# Designing a minibinder against a Uma2 family endonuclease

The target is a Uma2 family endonuclease from Thermomonosporaceae, possibly a single domain of the full protein. Its site combines a strand available for backbone pairing, nonpolar side chains beside it, and loops and helices rich in charged residues.

Target sequence: MTATHEVPEEPPRVHADLREAFAALDVKPGFRAELVDGEISVSPPRDGRHETIVVAVDDWVREVHRLRLHRNLTLISPEGEYVPDGIAAPKGAFAGREWHSKPDGVAMVLEVTSGGSRDRKSAERDRGPKRRGYAAADIPLYLLIDRLEDKATIFSEPRGDDYTHSASVVLGEDLRIPAPLEGVLPTGEF

Starting binder, 87 residues: GIRVEQEPIREDGNPGYRYRVYPADPGEDSSTPFVVITILEVEDEDGIRSVGVRFSVEKPSPYIEEAVRLFKRLVDEAIEEVEERRR

A model of the two together, with the target as the first chain:
């Protein structure tokens, strides 16, 4: 029953129109389209430092928790449709699934902000609307590597439409990740 | 069906344009847009230029498909322009 309510519906017309526009959008390779806070955004390709951070987190989840950091998938949330920089889940968790996948079985999502000072709107989405969207999808952990604020934040204990706990460190310091992935994430190479 | 107003803008130092899309018919509430499109030239930390785009649906409209077609064209043109400048 609830699955039929996530597809475009006639009422409310605003939500149906927005998802229709999003579904019709076809962007060039390297760009990412997301539906965040009632808006469609198209983001430019990531840089090398961004990818270095993503690889380091992938190494960590692989070595410490036997998970993989999946990428290039759209996660569906009650609040929108997102393409996280990483989705920590078991190897093969998305095998055979469509591009737009529900977040079942996801232990953590990763967002790494753009490093450019001229892309503050993207970073604001990571800090607010995306955080709330991931919590609304009941994703246990949200790791935000904020290159503009020079900090790493772990959000945990989702309830309703937000996380109830968080902890931050300045980039370069170790970050303790709580359950369900318990462990220490070094950020010296971020 | 639609009427489009283009406005040059600068957002966080990024130059670009805002497009406010209105119903063309005077019998509708044509004083407020039903779609707002933002196209910005964005520079990454390596100095490489790309585009940042947003499409916001402000209210219901029977002309949404026209607005989507406009958005797709504007996005394609913006990306092509930036790629041409990169050579």

The binder's fourth strand pairs with target Ile40 and Val42, its helix lies against target Ala21, Leu25 and Phe31, and its loops reach the target stretch from Gly115 to Arg120.

All structures and binding changes here are computed predictions, not measurements. Each step applies swaps to the parent sequence, the best binder so far.

## Step 1: N14D, S50M, P60Y

With N14D, S50M and P60Y, computed binding goes down. In the parent sequence, Asn14 hydrogen-bonds to the backbone of target Arg118, Ser50 rests on target Pro44, and Pro60 grazes target Asp17. The variant cannot be placed reliably on the target, so the cause is unclear. The swaps are dropped.

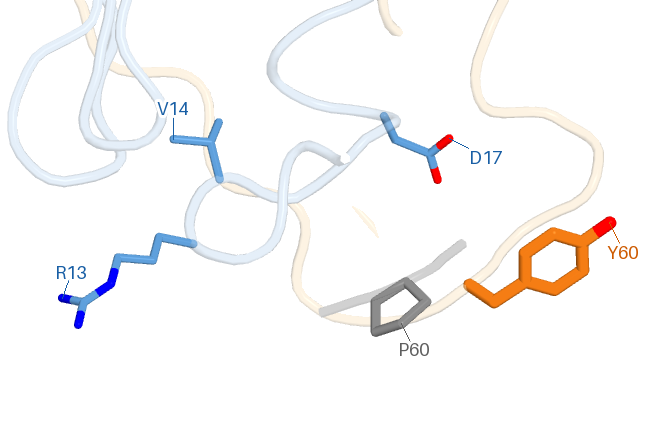
P60Y near target Arg13, Val14 and Asp17, with the old side chain gray, the new one orange and target residues blue. In every panel, a dashed line is a polar contact in that particular model; some don't hold up in repeat predictions, and the text doesn't count them.

## Step 2: E11F, E45D, R54S

E11F, E45D and R54S leave predicted affinity about level and are not kept. Binder Ser54 replaces a salt bridge to target Glu39 with a hydrogen bond and packing, which may compensate. The binder's shorter Asp45 only brushes target Gly115 to Ser117, and its Phe11 finds no lasting partner.

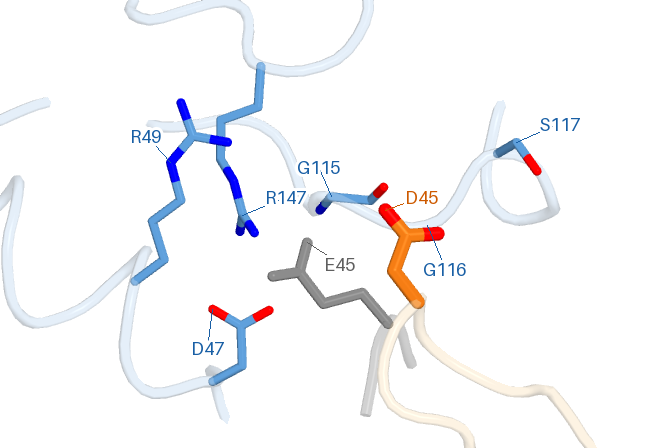
E45D beside target Asp47, Arg49, Gly115 to Ser117 and Arg147.

## Step 3: D12L, R54E, I64V

The variant with D12L, R54E and I64V scores about the same as the parent sequence, which stays. Binder Glu54 forms salt bridges with target Lys121 and Arg125 but faces the like charge of target Glu39, plausibly an even trade. Binder Leu12 keeps the contact with target Arg120, while binder Val64 meets target Ala21 instead of Asp17.

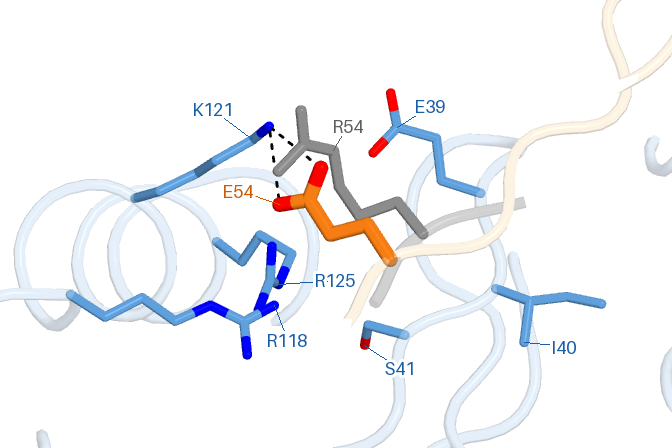
R54E among target Glu39, Lys121 and Arg125.

## Step 4: I79M

I79M makes no clear difference to computed binding and is set aside. Methionine lies against target Lys28 and Phe31 as isoleucine does, suggesting that this helix position accepts several nonpolar shapes.

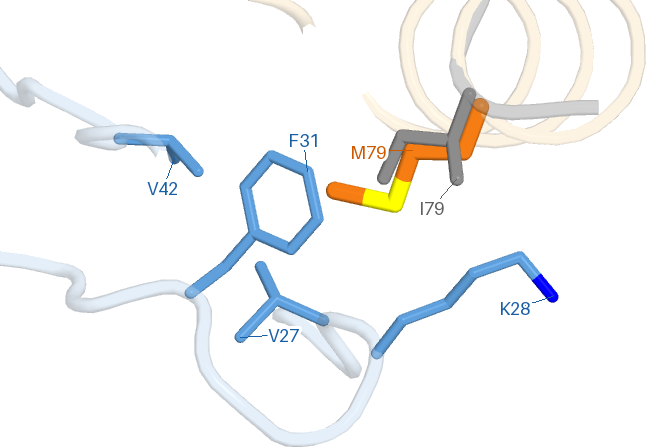
I79M with target Lys28 and Phe31.

## Step 5: N14L, E65D, E83F

After N14L, E65D and E83F, the modelled interaction holds steady. Binder Leu14 loses the hydrogen bond to target Arg118, and binder Asp65 remains near the like-charged target Glu20. Binder Phe83 exchanges a salt bridge with target Lys28 for packing against that lysine and target Phe31. Gains and losses may cancel, and the parent sequence stays.

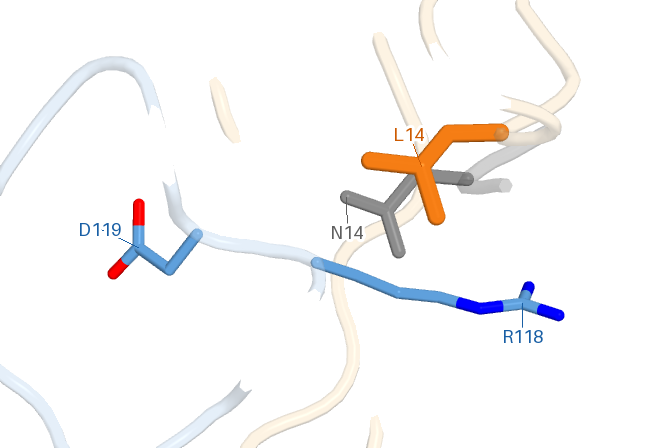
N14L beside target Arg118 and Asp119.

## Step 6: G13D

Predicted affinity is essentially unchanged by G13D, which is not retained. The binder loop loses a backbone hydrogen bond to target Arg118, and binder Asn14 stops packing there, so these contacts appear to contribute little.

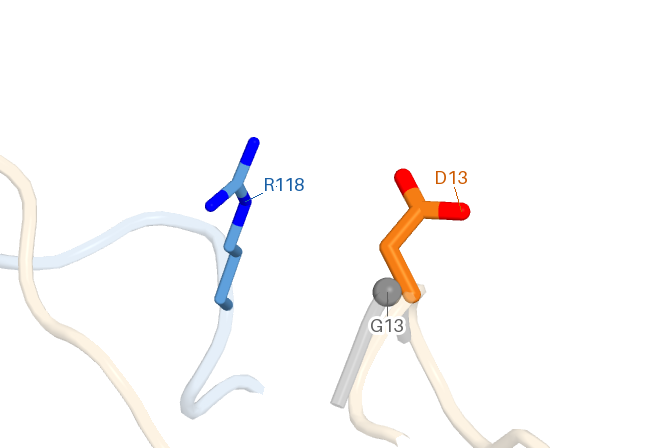
G13D next to target Arg118.

## Step 7: E45A, K72Y, E83V

Together, E45A, K72Y and E83V are expected to hurt and are discarded. In the parent sequence, Glu45 lies against target Gly115 and Gly116, Lys72 skims target Leu25, and Glu83 forms a salt bridge with target Lys28. With no dependable model of the new complex, contacts cannot explain the decline.

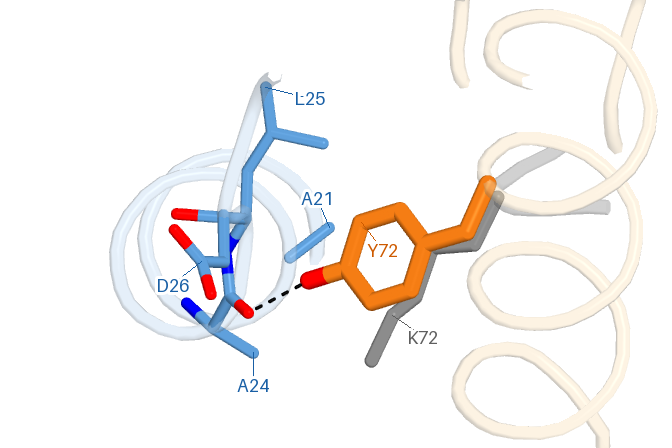
K72Y near target Ala21, Ala24, Leu25 and Asp26.

## Step 8: F55W, V57A, K72F

The combination of F55W, V57A and K72F scores below the parent sequence and is dropped. Binder Phe55 normally sits among target Leu18, Ala21 and Ile40, with binder Val57 also on Leu18. Tryptophan might crowd this patch and alanine underfill it, but the variant's placement is too uncertain to tell.

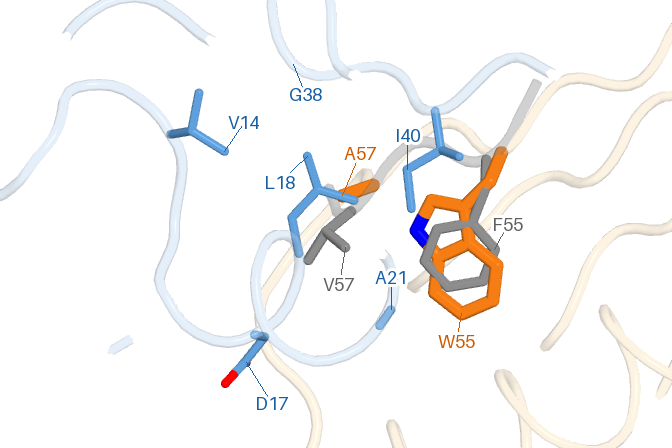
F55W and V57A with target Leu18, Ala21 and Ile40.

## Step 9: G52L

With G52L, predicted affinity rises sharply, and the variant becomes the parent sequence. Glycine in the binder's fourth strand hardly reaches target Val42, whereas leucine packs against target Ser43. Nearby, binder Arg54 settles against target Glu39 and Lys121, and binder Asp46 no longer sits by the like charge of target Asp47. Leucine probably both adds contact surface and steadies the pairing strand, since it favors strand geometry more than flexible glycine does.

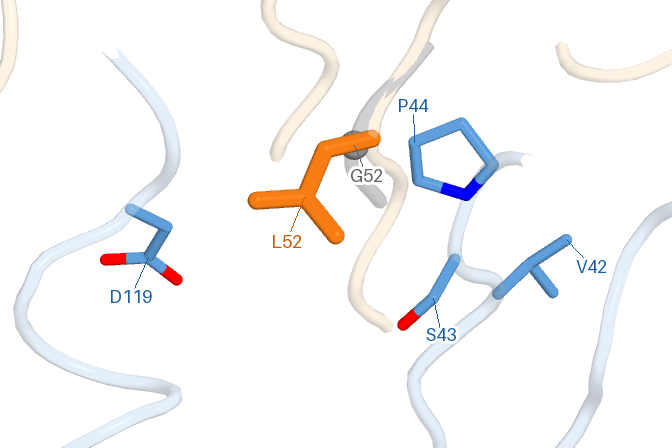
G52L beside target Val42, Ser43, Pro44 and Asp119.

## Step 10: E28Q, E43N, K59G

Computed binding goes down steeply with E28Q, E43N and K59G, so none is kept. Glu43, in the binder's third strand, makes backbone hydrogen bonds with target Ser117, and Asn43 loses them. This is the likeliest cause, though not isolated, because binder positions 28 and 59 make little or no contact. Binder Pro60 also loses its packing with target Val14.

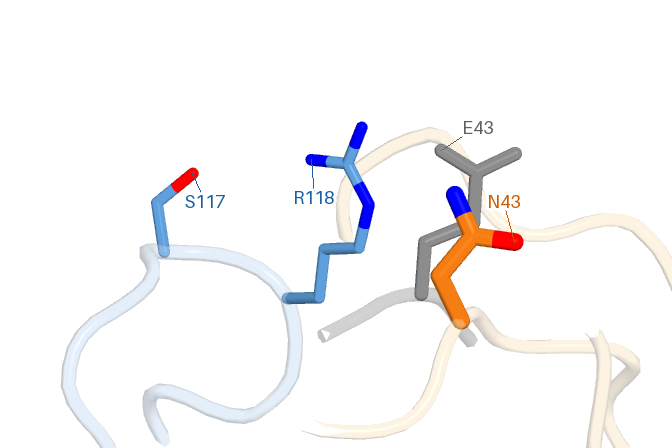
E43N near target Ser117 and Arg118.

## Step 11: V42I, E43K, S56T

V42I, E43K and S56T make the modelled interaction much weaker, and the parent sequence stays. Binder Lys43 also loses the bonds to target Ser117, hinting that the side chain helps position the backbone. Binder Thr56 loosens contact with target Glu39, and binder Ile42 only grazes target Pro44, so the blame may be shared.

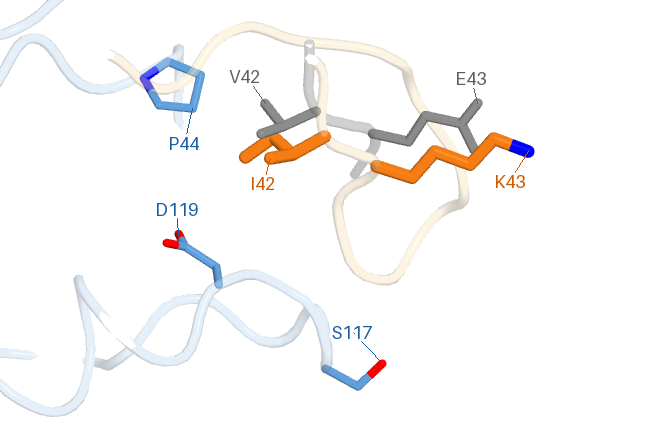
E43K and V42I with target Pro44, Ser117 and Asp119.

## Step 12: V53A, S56R, E65H

A binder carrying V53A, S56R and E65H scores above the parent sequence and replaces it. Its Ala53 preserves backbone pairing with target Val42, its Arg56 adds a salt bridge to target Glu39, and its His65 gains contact with target Asp17 and Ala21. The binder helix also picks up contacts with target Leu18, Leu25 and Val42, although binder Leu52 leaves target Ser43. Closer helix packing and complementary charge may both contribute.

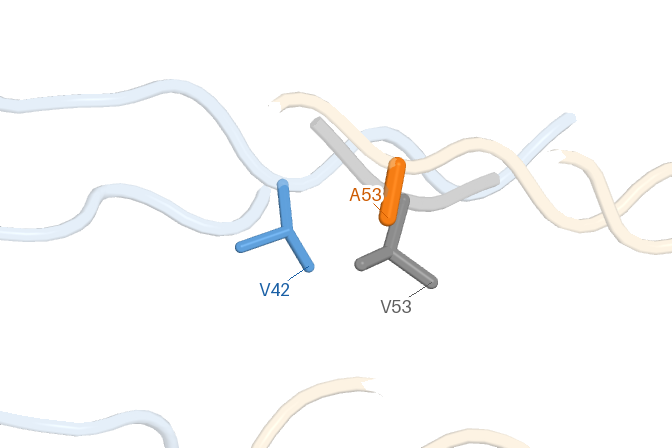
V53A opposite target Val42.

## Step 13: S30E, V75I, I79V

S30E, V75I and I79V barely move predicted affinity and are not carried forward. Binder Ile75 reaches target Val42 more fully, binder Val79 still covers target Lys28 and Phe31, and binder Glu30 has no stable partner. Added contact brings no evident net benefit here.

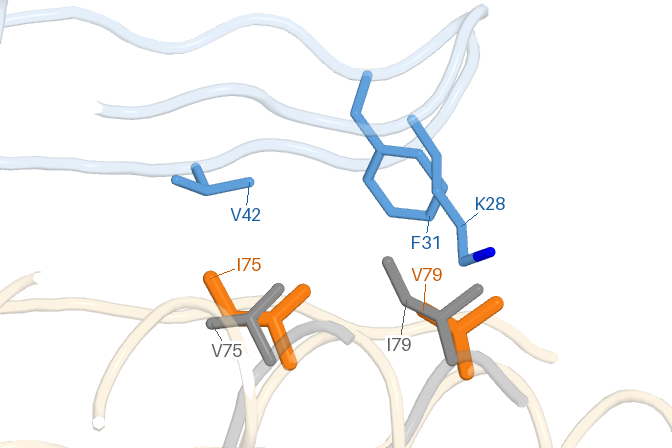
I79V and V75I with target Lys28, Phe31 and Val42.

## Step 14: G13P, F55P, V57L

Under G13P, F55P and V57L, predicted affinity falls sharply, and the swaps are rejected. In the parent sequence, Phe55 pairs with the backbone of target Ile40 and joins Val57 against target Leu18, while Gly13 makes no steady contact. Proline lacks both the aromatic ring and the amide hydrogen used in strand pairing. It is a reasonable suspect, but there is no trustworthy model of this complex to check.

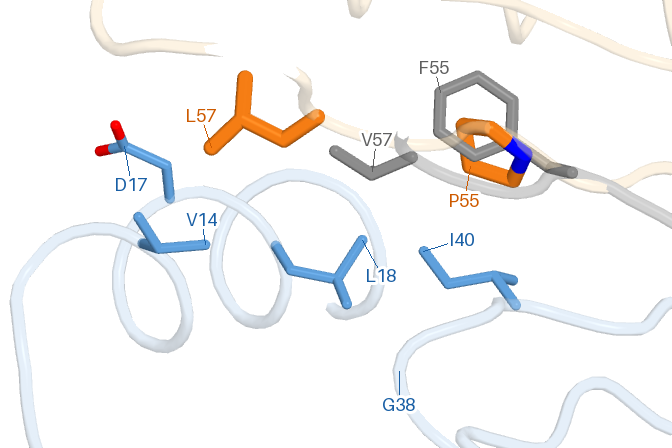
F55P and V57L near target Leu18, Gly38 and Ile40.

## Step 15: D44N, R56K, F71M

With D44N, R56K and F71M, the modelled interaction gets stronger, and all three are kept. Binder Asn44 rests against target Asp47 without the former charge repulsion, which may let binder Glu45 and Asp46 form their new hydrogen bonds to target Asp47 and Gly48. Binder Met71 keeps target Leu25 and shifts from target Val42 to Ile40. Binder Lys56 still touches target Glu39, without the salt bridge. No single swap can be credited.

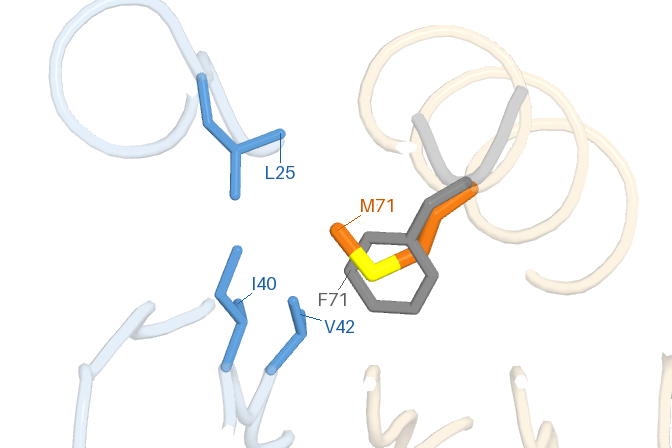
F71M among target Leu25, Ile40 and Val42.

## What this target wants from a binder

The best design comes from step 15 and scores far above the start. It carries D44N, G52L, V53A, S56K, E65H and F71M.

Final sequence: GIRVEQEPIREDGNPGYRYRVYPADPGEDSSTPFVVITILEVENEDGIRSVLARFKVEKPSPYIHEAVRLMKRLVDEAIEEVEERRR

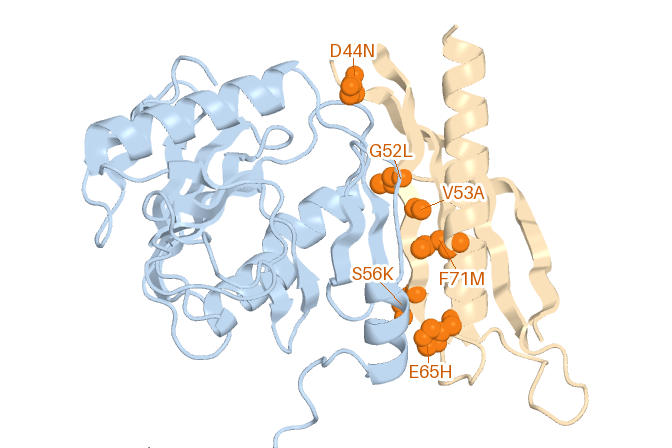
The final complex, with the target pale blue, the binder pale orange and side chains that differ from the start as orange spheres.

The predictions favor a binder strand paired with target Ile40 and Val42, with leucine rather than glycine at position 52, the only gain traced to one swap. Along that strand, alanine suffices at 53, Phe55 and Val57 cover target Leu18, and a long basic residue at 56 suits target Glu39. Binder position 54 lies between opposite charges and appears tolerant.

On the binder helix, the favored pattern is His65 with nonpolar side chains at 64, 68 and 71, facing target Leu18, Ala21, Leu25 and Ile40. Binder position 79 accepts isoleucine, methionine or valine. Near the target loops, the predictions favor binder Glu43 at target Ser117 and a neutral binder Asn44 beside target Asp47.

They argue against asparagine or lysine at binder position 43, and against proline or tryptophan at 55, though each was tried only alongside other swaps.